The target is a FERM domain-containing protein from a Bacteroidota bacterium, and the sequence here may be just one domain of it. The site combines a helical surface, with acidic and hydrophobic patches, and neighboring strands and loops. The binder is a nanobody of 120 residues. Every structure and every verdict on binding here comes from computation, with no experiment behind it.

Target sequence: MVTHSKDFEAEVRQGWFSVRRFVKDHHGKRPDLTAVLLLIGLNEVSHASESPSKEEIVDLIHVGTCTSLSIGEHYVLKQKDNQDWPHFELDKPLPSFESMRTQETYLKYYVIQYFKSKHYISDND

Starting nanobody: QVQLQESGGGLVQAGGSLRLSCAASGSISDVLSMGWYRQAPGKQRELVAHSFPSGRAYYADSVKGRFTISRDNAKNTVYLQMNSLKPEDTAVYYCNAFVGSGGRLFQQYWGQGTQVTVSS

This is the structural model for those sequences.
Amino acid sequence: MVTHSKDFEAEVRQGWFSVRRFVKDHHGKRPDLTAVLLLIGLNEVSHASESPSKEEIVDLIHVGTCTSLSIGEHYVLKQKDNQDWPHFELDKPLPSFESMRTQETYLKYYVIQYFKSKHYISDND
Amino acid sequence: QVQLQESGGGLVQAGGSLRLSCAASGSISDVLSMGWYRQAPGKQRELVAHSFPSGRAYYADSVKGRFTISRDNAKNTVYLQMNSLKPEDTAVYYCNAFVGSGGRLFQQYWGQGTQVTVSS
Repeated sequence: MVTHSKDFEAEVRQGWFSVRRFVKDHHGKRPDLTAVLLLIGLNEVSHASESPSKEEIVDLIHVGTCTSLSIGEHYVLKQKDNQDWPHFELDKPLPSFESMRTQETYLKYYVIQYFKSKHYISDND
Repeated sequence: QVQLQESGGGLVQAGGSLRLSCAASGSISDVLSMGWYRQAPGKQRELVAHSFPSGRAYYADSVKGRFTISRDNAKNTVYLQMNSLKPEDTAVYYCNAFVGSGGRLFQQYWGQGTQVTVSS
């Protein structure tokens, strides 16, 4: 059962603030986590529809989630299909978390690493 | 919480067919994907197929053209039709569901597994 140290939680809070600031500056609205995951999915699918359906939005959130977690080796990109859509395999098991807040903090950490890897935010934010 | 119950495994001769089912029950929120993994003795678990709400599906190269995944969203059930079975398909097949909550948080659920054995 995973719990987070206070130092880890503070790191995530700081990085999450930087992510939200970046998104507000570039898209005009401060996002929640779901919105950020959707943006990651849109960034990774170069041919994403200009008006995705409700179901396609869910698919894109899945891409954003898997992309972020792949930085922690939980998901591995297996292939892109003939429409260039990325498909992921769960490899390293996800941890057991004591709460939904603990899970959210864990996912935010990898979202922050994604933004750092794209140079959208500073490595020391 | 969510429970996954697999069924449909068994012993079949090479060239035969089986249909696996996986029903999800419990406190179900948004299902982001459902699918099947398998693990043969001495091998790593591998993704076989999974299905997305949009109708998009993935198949491992080793099963393309032989296996078909389908969903019944009203029953929160996924099916794997396995045709032209080969001895190398012998494995324990596990259902997997990736489920989001209202905050789009993730949780992974696994079934207990169902044995598929393909005799030569």

Numbering runs sequentially along each chain, not by an antibody scheme, and all edits are in the nanobody. At the start, its CDR2 lies across target E55, V58, D59, H62 and H87. Its CDR3 reaches hydrophobic residues including target L69, L94 and L107, while its framework meets target E89 and L90.

Candidate 1 makes the CDR2 edit P53A, replacing a proline that rests against target E55 and V58. It ranks better than the start and becomes the working design. The alanine keeps the V58 contact and adds a backbone hydrogen bond to target D59. Proline has no amide hydrogen to donate, so freeing that group plausibly explains the gain. Binder L32 and S33 also reach target H62, and binder H50 hydrogen-bonds to target H87.

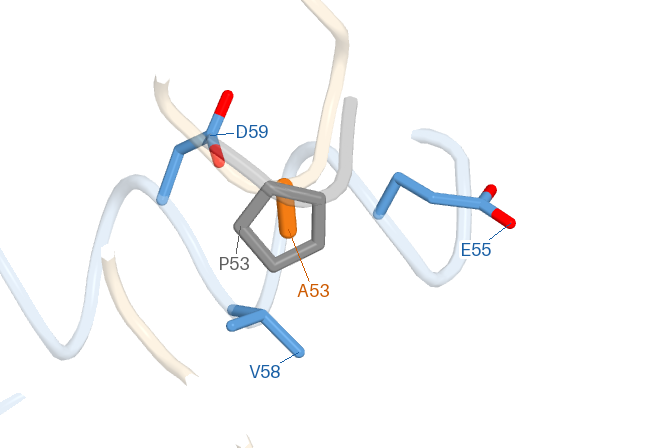
P53A beside target E55, V58 and D59, with the old side chain in gray, the new one in orange and target residues in blue. Each close-up shows one of several predicted models, with close polar atoms joined by dashes; the description keeps to bonds found in a majority of the models.

Candidate 2 combines A53N and S54Y. The alanine touches target V58, the serine touches target E55, and both hydrogen-bond to target D59. The pair is predicted to be severely damaging and is dropped. No reliable pose emerges, so there are no new contacts to read. Two larger side chains may crowd this turn against the helix, but their effects cannot be separated.

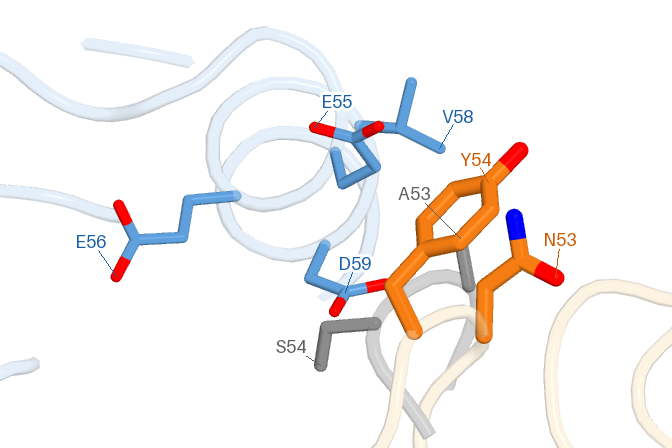
A53N and S54Y with target E55, E56, V58 and D59.

Candidate 3 pairs L32F in CDR1 with F52Y in CDR2. The leucine touches only target H62, while the phenylalanine lies against target D59, H62, W85 and H87. This candidate is superior by the score, and both edits enter the working design. Binder F32 spreads over target V58, I61, H62 and T65. Binder Y52 packs against H62 and H87 and hydrogen-bonds to the latter, as binder H50 loses its own bond there. Broader coverage of the helix is a plausible benefit, though either edit could be responsible.

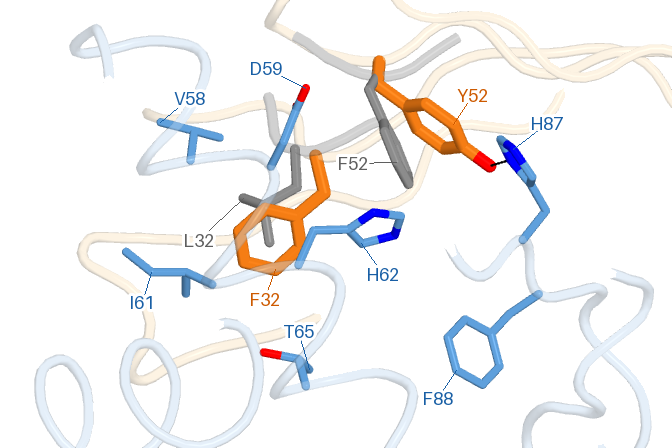
L32F and F52Y among target V58, I61, H62, T65 and H87.

Candidate 4 tests R104M in CDR3, where the arginine only grazes target T34. The ranking is essentially unchanged, and the working design stays. The methionine settles against target S99 and Q103, but binder F98 loses target C66 and binder F106 loses target F97. The gains and losses may cancel.

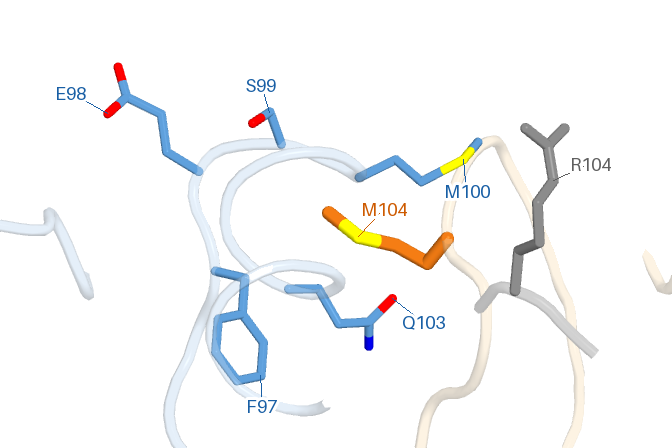
R104M near target S99 and Q103, with the old binder laid onto the new pose.

Candidate 5 carries R56K and Y58E. The arginine forms a salt bridge with target D81, hydrogen-bonds to Q83 and lies against W85 and H87; the tyrosine touches target Q79 and H87. The result is computed to be strongly unfavorable and is set aside. The model cannot place this binder with confidence. Lysine retains the charge but lacks arginine's flat guanidinium group, and glutamate puts an acid where a ring was, so either could undermine packing around H87.

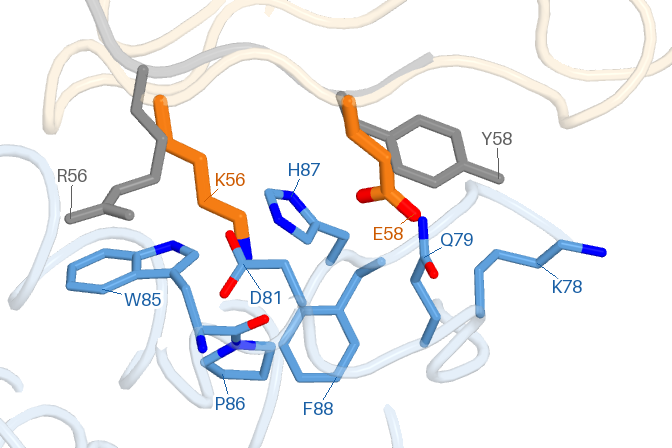
R56K and Y58E laid onto the earlier design's pose, near target Q79, D81, W85 and H87.

Candidate 6 introduces S33E and F106Y. The serine barely reaches target H62. The phenylalanine sits among target L69, L94, F97, Q103 and L107, with a backbone hydrogen bond to Q103. The edits are predicted to be tolerated, without a gain, and are not kept. Binder E33 now rests on H62, while Y106 keeps all of the old ring's partners except F97. Retaining an aromatic ring probably preserves most of the fit.

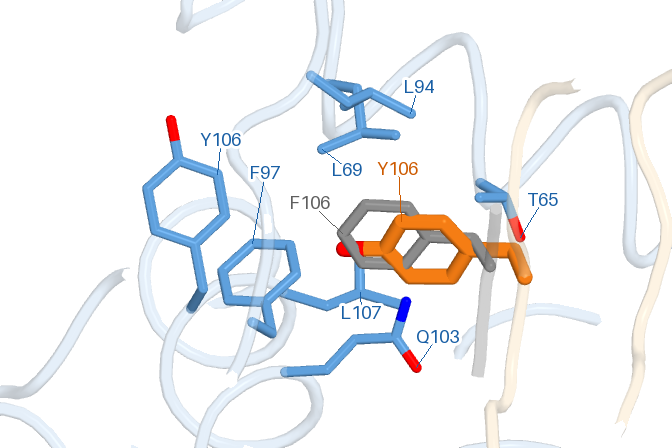
F106Y among target L69, L94, F97, Q103 and L107.

In candidate 7, Y58W replaces the ring that contacts target Q79 and H87. It ranks about level with the working design, which is retained. The tryptophan packs against target K78 and H87 and hydrogen-bonds to Q79. There appears to be room for a larger aromatic here, with no clear reward.

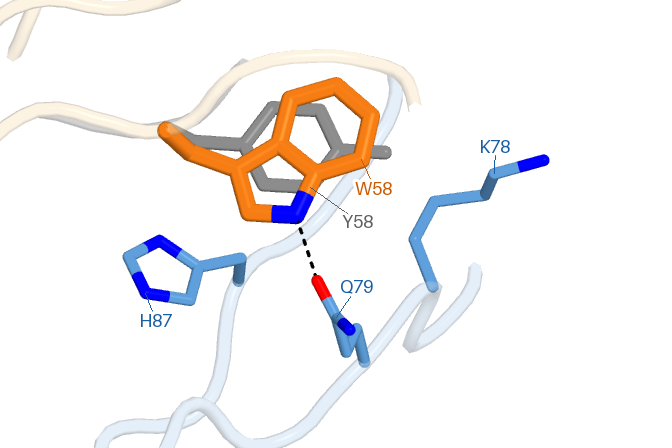
Y58W beside target K78, Q79 and H87.

Candidate 8 makes Q107N, shortening a CDR3 side chain that just brushes target Q103. The score hardly moves, so the glutamine stays. The asparagine is equally peripheral, which suggests that this side chain contributes little, although binder L105 does lose contact with target M100.

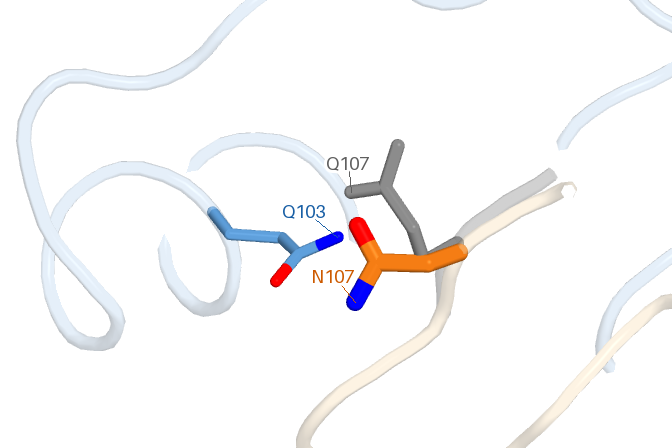
Q107N near target Q103.

Candidate 9 joins A57S with Y58I. The alanine has only a marginal contact with target H87, and the tyrosine lies against Q79 and H87. It is far inferior by the score and is discarded. Binder S57 finds no stable partner, I58 touches only H87, and the pose shifts. Framework Y37 and L47 make new contacts but lose their hydrogen bonds to target L90 and E89, respectively. Since tryptophan was tolerated at 58, loss of the ring is a reasonable suspect, though it is not tested alone.

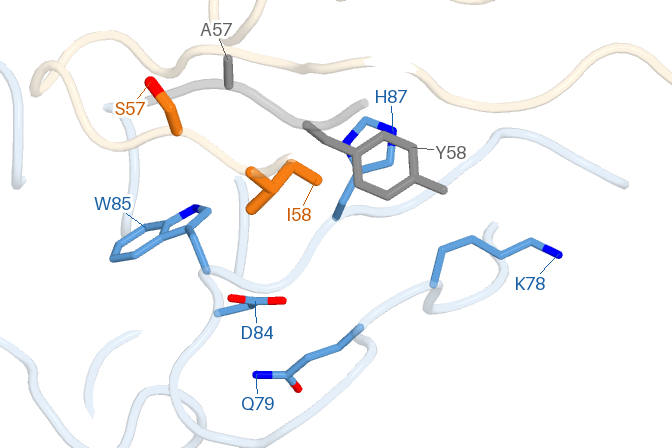
A57S and Y58I near target K78, Q79, W85 and H87.

Candidate 10 is the single edit Y52H. The tyrosine packs against target H62 and H87 and hydrogen-bonds to H87. The edit is computed to be unfavorable and is not adopted. Histidine preserves the hydrogen bond but loses both packing contacts, suggesting that nonpolar contact matters more here than that bond.

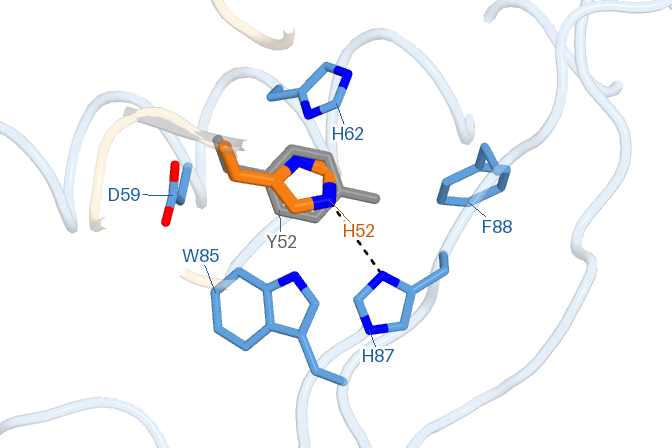
Y52H with target D59, H62 and H87.

Candidate 11 changes CDR3 with G102T, R104S and F106L. The glycine has no persistent contact, the arginine skims target T34, and the phenylalanine occupies the hydrophobic patch around target L69 and L94. It ranks worse, leaving the working design in place. Binder T102 remains unengaged, S104 barely meets target Q103, and L106 keeps most of the patch but loses L94. The framework hydrogen bonds to target E89 and L90 also disappear. Leucine may underfill the patch, although replacing glycine could also restrict the loop.

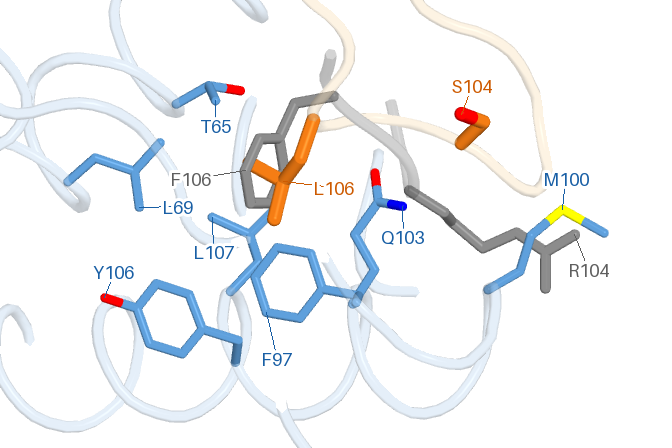
R104S and F106L near target L69, F97, Q103 and L107.

Candidate 12 combines S33L, S54Y and F106R. Binder S33 is at the fringe of target H62, S54 touches target E55 and E56 and bonds to D59 through both backbone and side chain, and F106 fills the hydrophobic patch. The prediction is one of heavy damage, and none of the edits is kept. L33 gains packing on H62, but Y54 loses the side-chain bond to D59. R106 gives up the whole patch for target T65, and the same two framework bonds are lost. A charged group is a poor match for leucine-rich surroundings, making F106R a likely contributor.

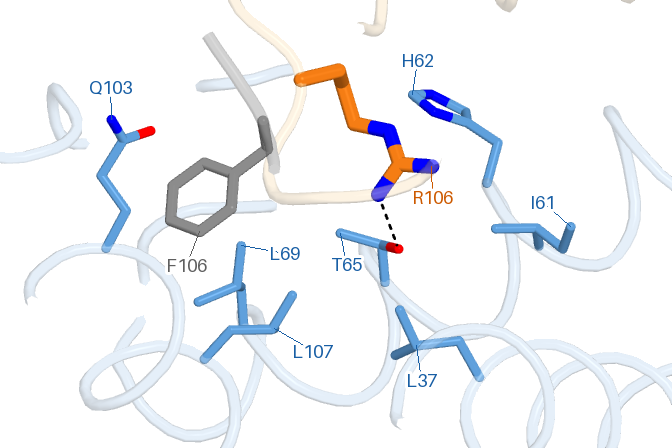
F106R with target T65, L69, Q103 and L107.

Candidate 13 brings together Y52L, S101T and Q108H. The tyrosine contacts target H62 and H87, the serine has no lasting partner, and the glutamine hydrogen-bonds to target Y75 while touching L90 and L94. The combination is predicted to be advantageous and becomes the working design. Binder L52 packs against target D59 and H87, and binder H50 regains its hydrogen bond to H87. H108 keeps the bond to Y75 and packs against Y75 and L90, while T101 stays unengaged. Leucine may supply nonpolar contact while leaving H87 available to H50, but no single edit can be credited.

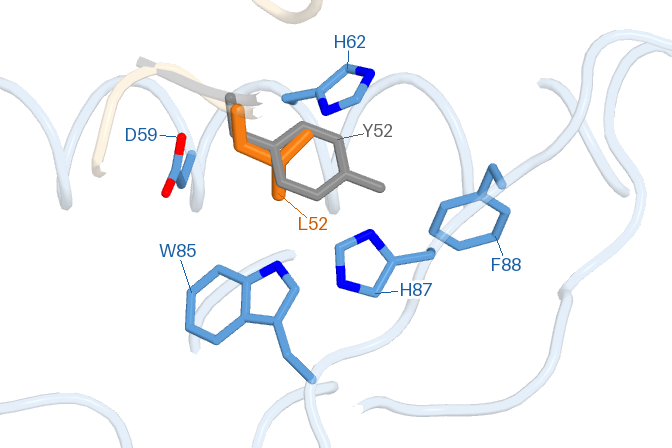
Y52L beside target D59, H62 and H87.

Candidate 14 applies S33R, L52Y and S54R. Binder S33 scarcely touches target H62, L52 rests on target D59 and H87, and S54 lies by target E55 and E56 with its bonds to D59. By the score it is inferior, and it is not carried forward. R33 packs on H62 and bonds to the backbone of target F88, Y52 recovers its earlier contacts, and R54 forms a salt bridge with E56. However, the side-chain bond to D59 and the framework bonds to target E89 and L90 are lost, which may outweigh the additions.

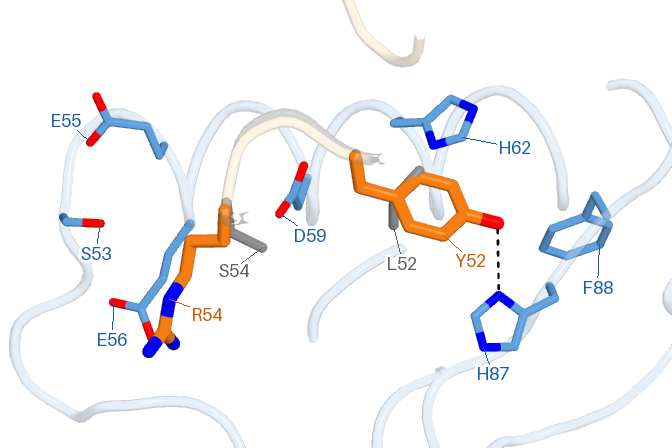
L52Y and S54R with target E55, E56, D59, H62 and H87.

Candidate 15 tries G103L, at a CDR3 position that only skirts target M100. The edit is predicted to be neutral and is left out. Leucine makes no firmer contact with M100, so its extra bulk apparently adds little to the interface.

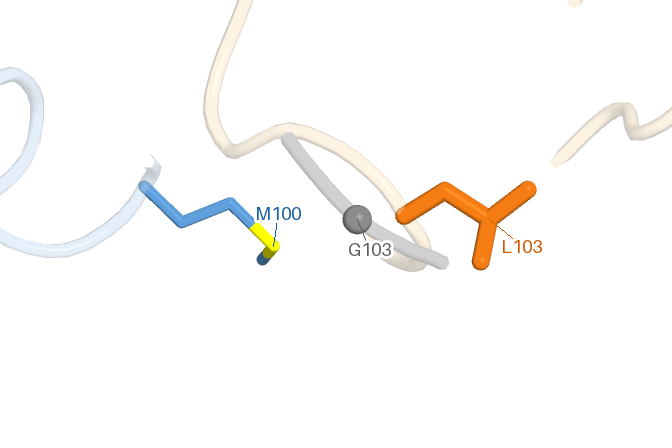
G103L near target M100.

Candidate 16 pairs S54T with A57D. The serine touches target E55 and E56 and bonds to D59, while the alanine lightly brushes target D81 and H87. It ranks about the same, and the working design stands. T54 preserves both kinds of bond to D59, and D57 remains marginal. Threonine's hydroxyl probably does the same job as serine's.

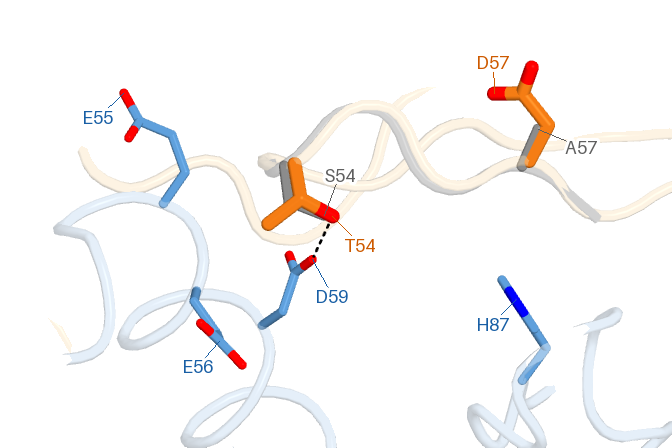
S54T and A57D near target E55, E56, D59 and H87.

Candidate 17 makes S33D and S54D, replacing the serine at the edge of target H62 and the one facing target E55, E56 and D59. The pair is computed to be highly unfavorable and is rejected. Neither aspartate holds a steady contact. Repulsion between D54 and the target's acidic cluster is a likely cause, though S33D may contribute.

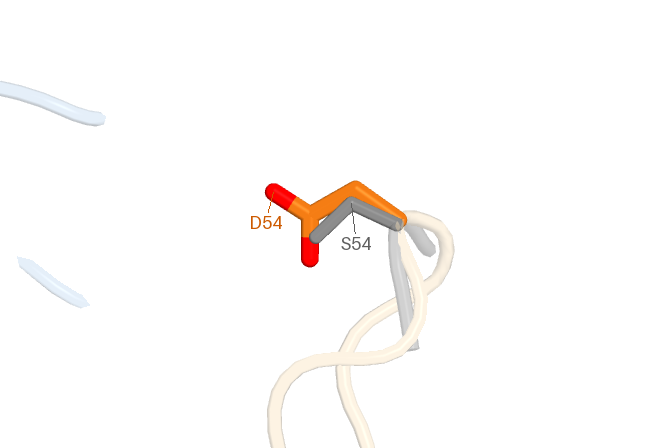
S54D, with the old binder laid onto the new pose and no target residue close enough to be drawn.

The best design is candidate 13, which differs from the start by L32F, F52L, P53A, S101T and Q108H. It ranks far better than the starting nanobody, and its interface is predicted with confidence.

Final sequence: QVQLQESGGGLVQAGGSLRLSCAASGSISDVFSMGWYRQAPGKQRELVAHSLASGRAYYADSVKGRFTISRDNAKNTVYLQMNSLKPEDTAVYYCNAFVGTGGRLFQHYWGQGTQVTVSS

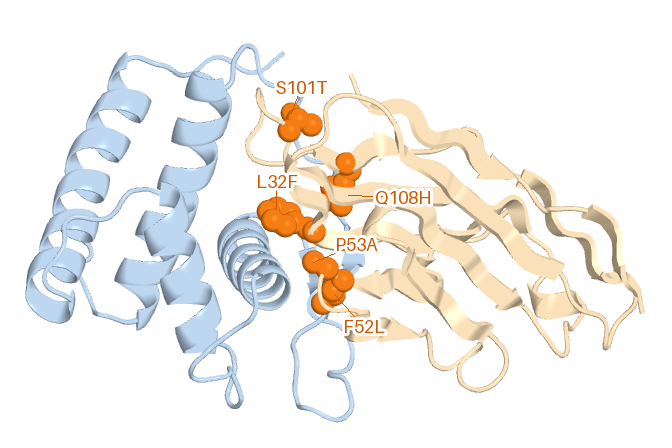
The final complex, with the target in pale blue, the binder in pale orange and the side chains that differ from the start as orange spheres.

Against this target, the predictions favor a compact CDR2 turn facing the acidic helix: alanine at binder 53, with its backbone free to bond to target D59, and serine or threonine at 54. The best design places phenylalanine at binder 32 over target V58, I61 and H62, and leucine at 52 beside the bond from binder H50 to target H87. Aromatic residues are favored at binder 58, against H87, and at 106, in the patch formed by target L69, L94 and L107. Histidine or glutamine at binder 108 can bond to target Y75. Binder R56 and the framework contacts with target E89 and L90 seem worth preserving, while the edits tried alone at binder 103, 104 and 107 offer no computed gain.

The predictions disfavor proline at binder 53 and histidine at 52. With less certainty, because these edits came in combinations, they also argue against bulky or acidic residues at 54, losing the ring at 58, and a smaller or charged side chain at 106.